Mutations in a nanobody directed at a Cryobacterium MORN repeat-containing protein

The surface that the nanobody covers is built mostly from strands, whose exposed aromatic side chains lie among arginines and lysines, with loops around the margin. It belongs to a MORN repeat-containing protein from Cryobacterium, and the sequence used may be a single domain. All structures and binding outcomes described here are computed by a model, and none is measured.

Target sequence: MPQLNDDHRPGGEHTERYADGGIKATGHRVNGELEGYWEWFRKDGSKMRSGYFSHSVQVGEWITYNRSSEPHKTTQLKPPPATG

Starting nanobody: DVQLVESGGGLVQPGGSLRLSCAASGRTFSVYYMGWFRQAPGKEREFVVAIDILGNTYDAVSLEGRFTISRDNAKNTVYLQINSLRPEDTAVYYCASAFNIDSDTVRDPDEWEYWGQGTLVTVSS

The predicted pose of the binder on its target:
């Protein structure tokens, strides 16, 4: 089980780390679900991906970055189907 | 935690096709890289294919595009479609997942966090 970094903030911000302590991913969690803006990083610290979640479902604009942390590919993801 | 259960393995004839499934449990399936590895008797575990959380796929060039991964986030399931089966494809196939993997190291089994029990594919001559 990956140990999520226990940020002291209530209801919120979360950092996931590689074994050497470098940041793997950072963003917001609400009741265990990923919400809002998230960023992911490679082991060398360069930005790898960013995008948005709604209730742990990818939505909106997602960007993949090259190893110079420059945008390489942009993907637009549709919202999940409405319930009901 | 993520629990992974593979299914769909079995005995198939050369030239045939087979679709493996990997059912995932846990609240975060859609946020995980999913991948397939295989291990033939006497060999090291070998990367087959992976798919990231955006649907980008990564494959082993040596497998000549015969292996296709897909994911269905609504069903918490990842699939491996195997076409043009050959006797050398005989192996135990493993589903794997990880929250994030550097895309340059996605083929390294040590980067993967959770593993299924495996499903045996046997290609008889």
């Amino acid at each position: 089980m990956p140990q999520l970094n226990d940020d002291h903030r209530p209801g919120g911000e979360h950092t996931e780390r590689y074994a050497d302590g470098g940041i793997k991913a950072t963003g917001h969690r609400v009741n265990g679900e990923l919400e809002g803006y998230w960023e992911w990083f490679r082991k060398d610290g360069s930005k790898m991906r960013s995008g948005y979640f709604s209730h742990s479902v990818q939505v909106g604009e997602w960007i993949t970055y090259n190893r110079s942390s420059e945008p390489h590919k942009t993907t637009q993801l549709k919202p999940p189907p409405a319930t009901g | 935690d993520v629990q992974l259960v593979e299914s769909g393995g079995g005995l198939v004839q050369p030239g045939g096709s087979l679709r493996l499934s990997c059912a995932a449990s846990g609240r975060t399936f859609s946020v995980y890289y999913m991948g397939w590895f295989r291990q033939a008797p006497g060999k090291e575990r070998e990367f087959v294919v992976a798919i990231d959380i955006l649907g980008n796929t990564y494959d082993a060039v040596s497998l000549e595009g015969r292996f296709t991964i897909s994911r269905d986030n609504a069903k918490n399931t990842v699939y491996l479609q195997i076409n043009s089966l050959r006797p050398e494809d005989t192996a135990v196939y493993y589903c794997a997942s990880a929250f994030n993997i550097d895309s340059d190291t996605v083929r390294d089994p040590d980067e993967w966090e959770y593993w299924g029990q495996g499903t045996l594919v046997t290609v008889s001559s």

Numbering is sequential along each chain and follows no antibody scheme. Each mutant is built from, and compared with, the baseline, meaning the best design so far. Mutations are always in the binder.

1. The first mutant has proline in place of Asp102, a CDR3 residue that rests against target Arg42 and forms a salt bridge with Arg67. The modelled complex appears far less stable than the baseline. No reliable pose emerges. Proline removes a polar side chain and constrains the backbone, and either effect could be responsible.

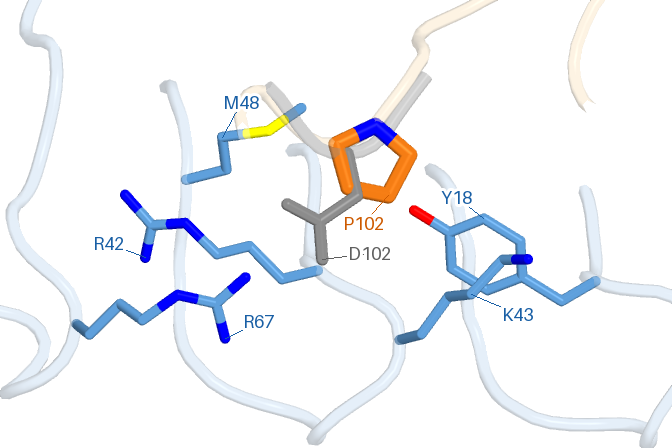
Proline (orange) in place of Asp102 (gray), laid onto the earlier pose, with target Arg42, Lys43 and Arg67 in blue. Each close-up shows one of several predicted models, with close polar atoms joined by dashes; a bond that most other predictions lack is treated as absent in the text.

2. Arginine is put in place of Tyr33, which hydrogen-bonds from CDR1 to target Arg49. Predicted engagement with the target fades sharply. The binder cannot be placed with confidence, plausibly because one positive charge now faces another.

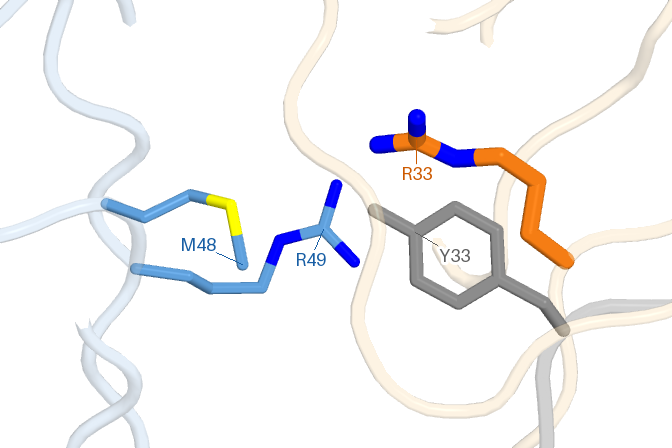
Arginine in place of Tyr33, with target Met48 and Arg49.

3. This mutant has methionine in place of Ser30 (CDR1) and tryptophan in place of Ile53 (CDR2). The serine hydrogen-bonds to target Ser56 and Gln58, while the isoleucine lies against Trp40, Arg49 and Trp62 and bonds to Gln58 through its backbone. The mutant shows reduced predicted binding. Its pose is uncertain; both replacements add bulk, but neither can be singled out.

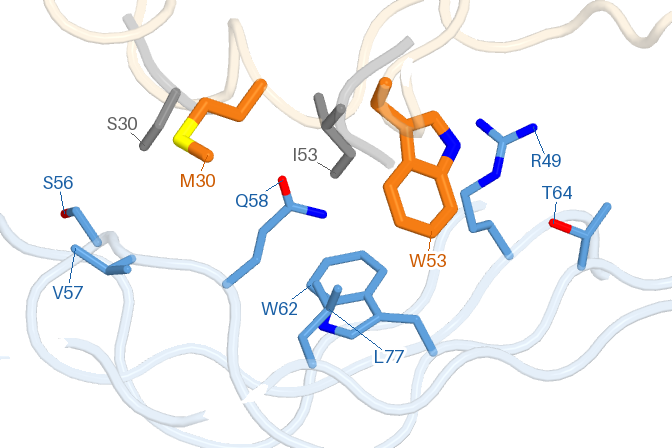
Methionine in place of Ser30 and tryptophan in place of Ile53, with target Ser56, Gln58 and Trp62.

4. Phenylalanine stands in place of Asn56, the CDR2 hydrogen-bond partner of target Lys73. Computed binding is worse than that of the baseline. No dependable pose results, although the ring's inability to replace that hydrogen bond offers a possible reason.

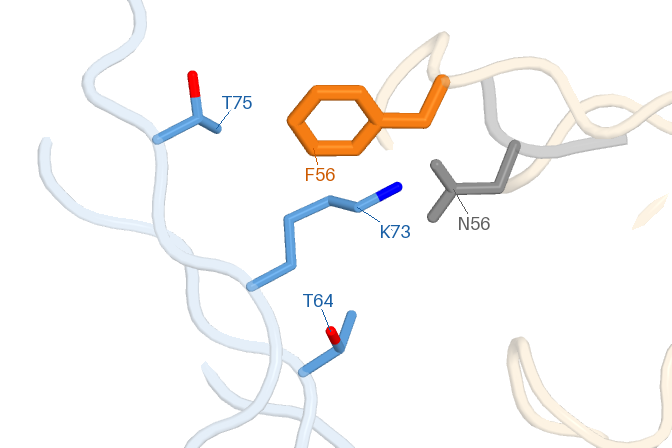
Phenylalanine in place of Asn56, with target Thr64, Lys73 and Thr75.

5. Consider serine in place of Glu113, which forms a salt bridge from CDR3 to target Lys24. Predicted affinity is lowered relative to the baseline. The serine makes no lasting contact, and the bridge from binder Asp102 to target Arg67 also disappears. A short, neutral side chain is probably a poor substitute opposite the lysine.

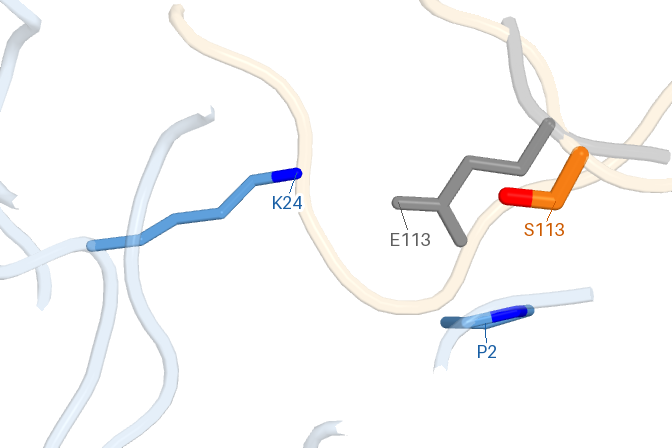
Serine in place of Glu113, with target Pro2 and Lys24.

6. Proline in place of Val31 accompanies serine in place of Tyr114. The CDR1 valine touches target Leu34, Phe53 and Ser56, whereas the CDR3 tyrosine has no persistent contact. The modelled complex appears more stable, and this mutant becomes the baseline. Proline keeps the contacts with Leu34 and Phe53, Ser114 stays clear of the target, and binder Asn100 gains a hydrogen bond to the backbone of target Lys24. Proline may stiffen its loop, but the gain cannot be assigned to either mutation.

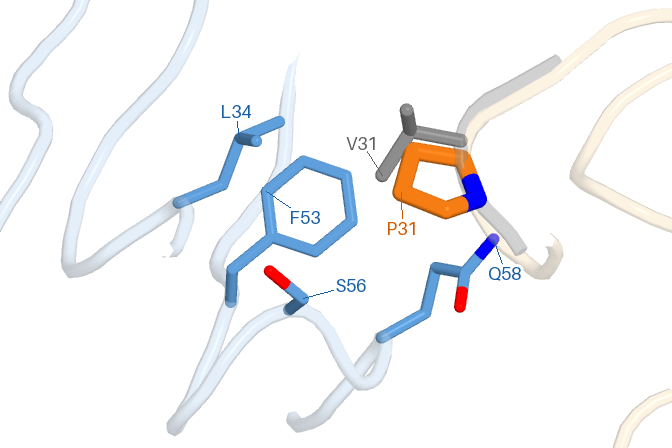
Proline in place of Val31, with target Leu34, Phe53 and Ser56.

7. This mutant has glutamate in place of Pro31, which lies against target Leu34 and Phe53, and isoleucine in place of Asp52, a CDR2 salt-bridge partner of target Arg49. Predicted engagement falls away steeply, and the model settles on no pose. A charge beside hydrophobic residues and the loss of a charge pair are both plausible causes.

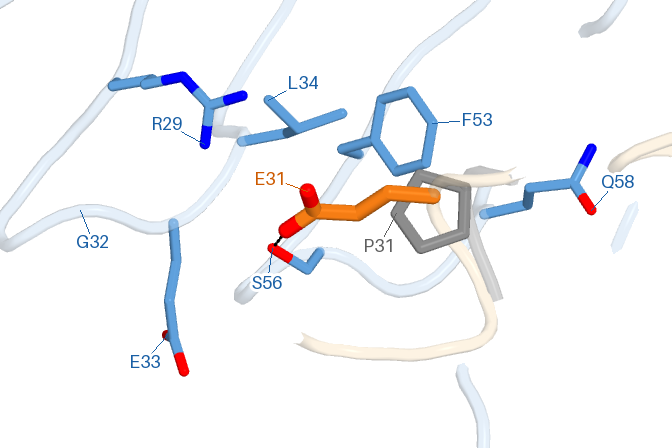
Glutamate in place of Pro31, with target Leu34, Phe53 and Ser56.

8. Serine is put in place of Asp102, which in this baseline touches target Arg42 and hydrogen-bonds to the backbone of Lys43. Predicted binding is essentially unchanged, and the aspartate is kept. The serine lies against target Met48, while the CDR2 contacts rearrange. The aspartate makes no salt bridge in this baseline, which may explain why a small polar residue suffices.

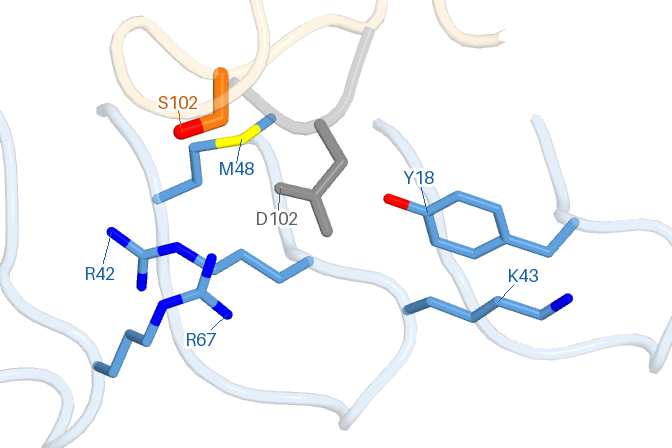
Serine in place of Asp102, with target Arg42, Lys43 and Met48.

9. Arginine stands in place of Ile101, a CDR3 residue that only grazes target Met48. Computed binding is worse than that of the baseline. The arginine sits close to target Lys24, and the neighbouring binder Asn100 loses its contacts with that lysine. Repulsion probably outweighs a new salt bridge from binder Asp102 to target Arg42.

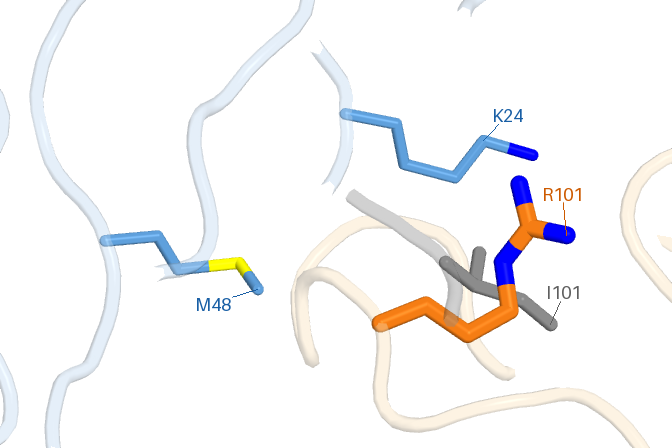
Arginine in place of Ile101, with target Lys24 and Met48.

10. Consider phenylalanine in place of Leu54, which extends from CDR2 to target Arg49 and Trp62. Predicted affinity is raised, and the mutation is carried forward. The ring retains both contacts and also reaches Thr75 and Leu77, so it probably covers this largely nonpolar patch more fully. Binder Ile53 trades target Trp40 and Arg49 for Gln58, while binder Phe99 picks up Trp40.

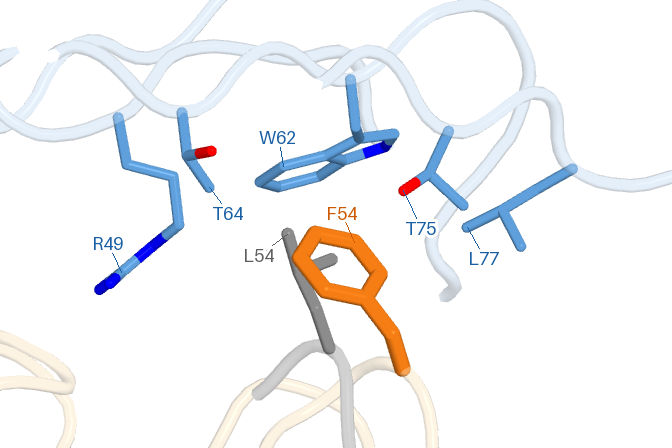
Phenylalanine in place of Leu54, with target Arg49, Trp62, Thr75 and Leu77.

11. This mutant has aspartate in place of Phe29, a CDR1 residue with no consistent target contact. The modelled complex appears more stable, making this the new baseline. The pose shifts, and the aspartate takes over from Pro31 against target Leu34 and Phe53. Binder Arg27 gains a salt bridge to target Glu16, and binder Thr28 meets target Glu33 and Ser56. An acid is no obvious partner for hydrophobic residues, so the benefit may come from the repositioned loop.

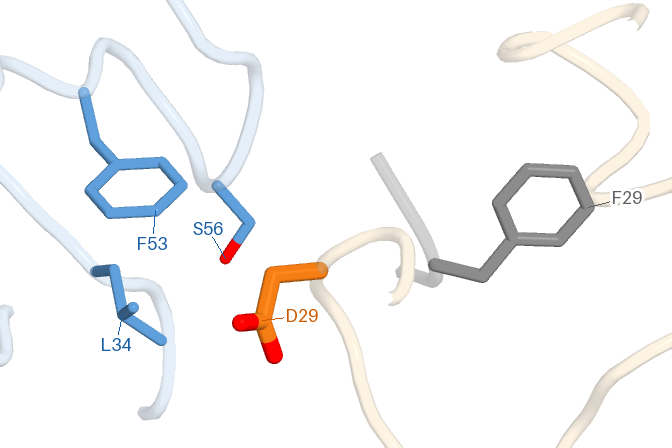
Aspartate in place of Phe29, the old binder laid onto the new pose, with target Leu34, Phe53 and Ser56.

12. Glutamine in place of Ser30 accompanies glutamate in place of Ile53. Both original residues contact target Gln58, the serine through a backbone hydrogen bond and the isoleucine by packing. Predicted engagement weakens greatly. Glu53 forms a salt bridge with target Arg49, but Gln30 moves onto target Leu34, and binder Thr28 and Asp29 lose contacts. The new bridge seems not to compensate for the disturbed CDR1, though the two mutations cannot be separated.

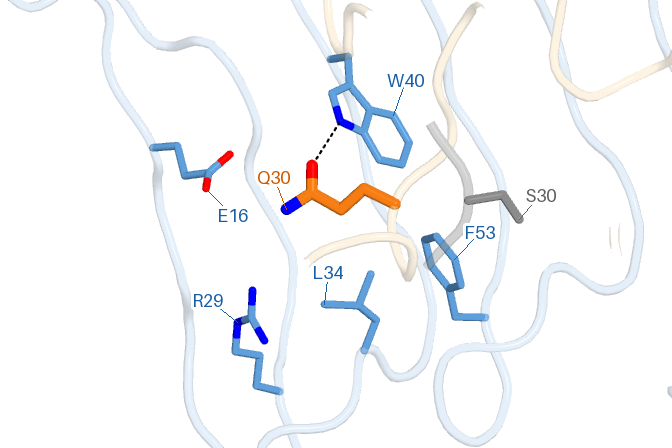
Glutamine in place of Ser30, the old binder laid onto the new pose, with target Leu34, Trp40 and Phe53.

13. Arginine is put in place of Tyr32, a CDR1 residue now lying against target Arg49 and Trp62. The mutant shows greatly reduced predicted binding and has no trustworthy pose. The mutation probably sacrifices aromatic packing while bringing a like charge up to Arg49.

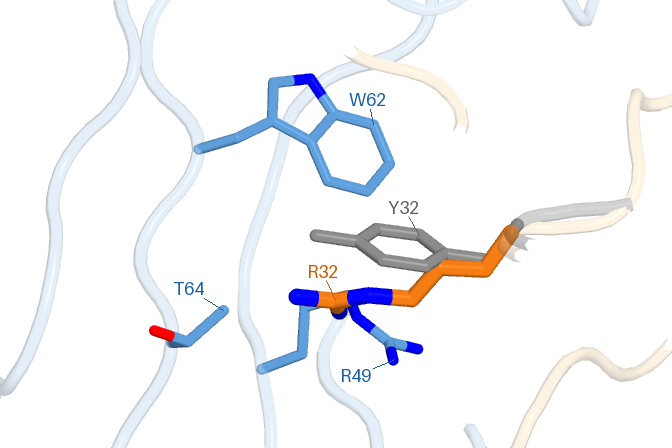
Arginine in place of Tyr32, laid onto the earlier pose, with target Arg49, Trp62 and Thr64.

14. Leucine stands in place of Phe99, whose backbone hydrogen-bonds from CDR3 to target Arg49. Computed binding is worse than that of the baseline. The leucine settles against target Leu34 and Trp40, the pose moves, and binder Arg27 loses its bridge to target Glu16. CDR1 also gains polar contacts, so the contacts alone do not explain the decline.

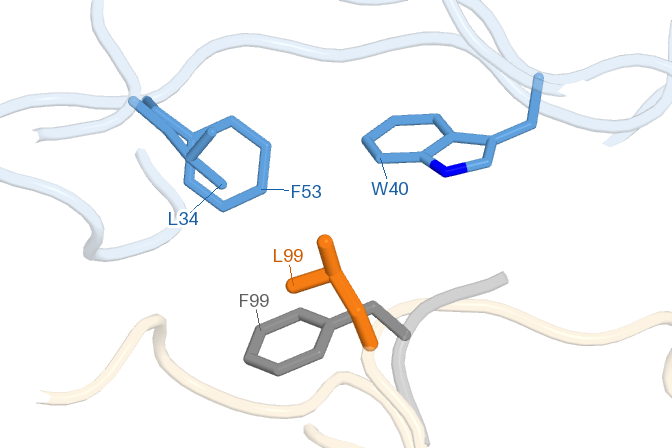
Leucine in place of Phe99, the old binder laid onto the new pose, with target Leu34, Trp40 and Phe53.

15. Consider glutamate in place of Asp29, which rests on target Leu34 and Phe53. Predicted affinity is raised, and the glutamate joins the baseline. It keeps both contacts and adds Ser56, although binder Thr28 leaves target Glu33. The extra methylene may improve packing while holding the charge farther from the hydrophobic surface.

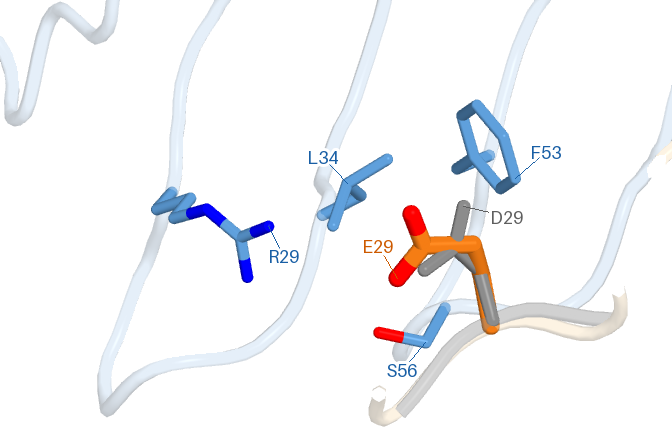
Glutamate in place of Asp29, with target Leu34, Phe53 and Ser56.

16. This mutant has alanine in place of Asp102, which now forms salt bridges with both Arg42 and Arg67 of the target. The modelled complex appears far less stable than the baseline. Alanine touches only target Met48, and binder Asn100 loses hydrogen bonds to target Tyr18 and Lys24 while gaining one to Trp40. Taken with the proline and serine results, this suggests a need for polarity, although serine is tested only on a baseline lacking these bridges.

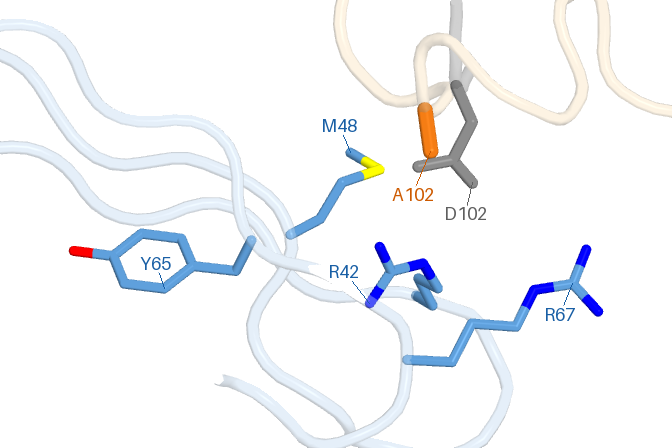
Alanine in place of Asp102, with target Arg42, Met48 and Arg67.

17. Arginine in place of Tyr32 is tested on the current baseline, where the tyrosine still lies against target Arg49 and Trp62. Predicted engagement again fades sharply, with no credible pose. Lost ring packing and charge repulsion remain the likely reasons.

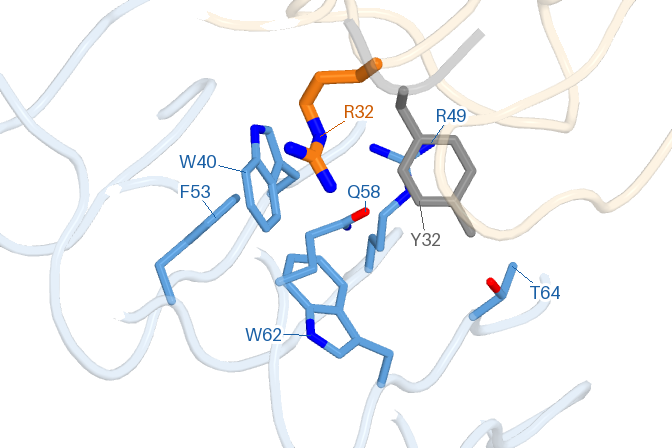
Arginine in place of Tyr32, with target Trp40, Arg49 and Trp62.

The best design is mutant 15, which carries Glu29, Pro31, Phe54 and Ser114. Its interface is modelled with confidence, and its predicted binding is far better than that of the starting nanobody.

Final nanobody: DVQLVESGGGLVQPGGSLRLSCAASGRTESPYYMGWFRQAPGKEREFVVAIDIFGNTYDAVSLEGRFTISRDNAKNTVYLQINSLRPEDTAVYYCASAFNIDSDTVRDPDEWESWGQGTLVTVSS

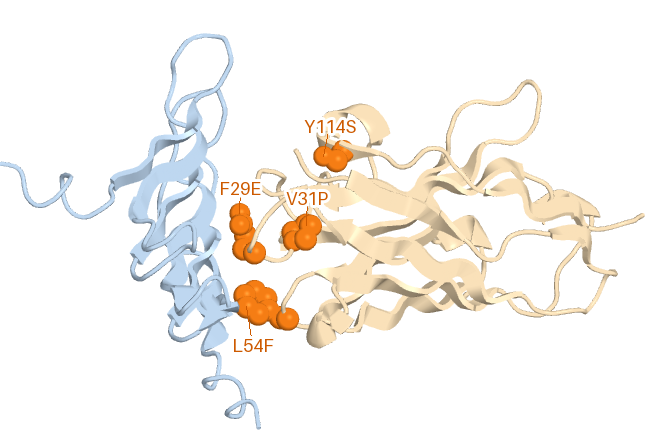
The final complex, with the target pale blue, the binder pale orange and the side chains that differ from the start as orange spheres.

The predictions favor aromatic side chains at the centre of the interface, with binder Tyr32 against target Arg49 and Trp62, and Phe54 spanning target Trp62, Thr75 and Leu77. They also favor keeping binder Tyr33, Asn56 and Phe99. At binder position 29, glutamate does best of the residues tried, lying along target Leu34, Phe53 and Ser56.

In CDR3, they favor acids opposite the target's basic residues, with Asp102 facing Arg42 and Arg67, and Glu113 facing Lys24. Binder Asp104 also pairs with target Arg67, and binder Asn100 hydrogen-bonds to target Tyr18 and the nearby backbone, though neither is tested by mutation.

The predictions disfavor arginine at binder positions 32, 33 and 101, near target Arg49 or Lys24, and proline or alanine at 102. They also disfavor the paired replacements of binder Ser30 and Ile53, and of Pro31 and Asp52, even where a new salt bridge results.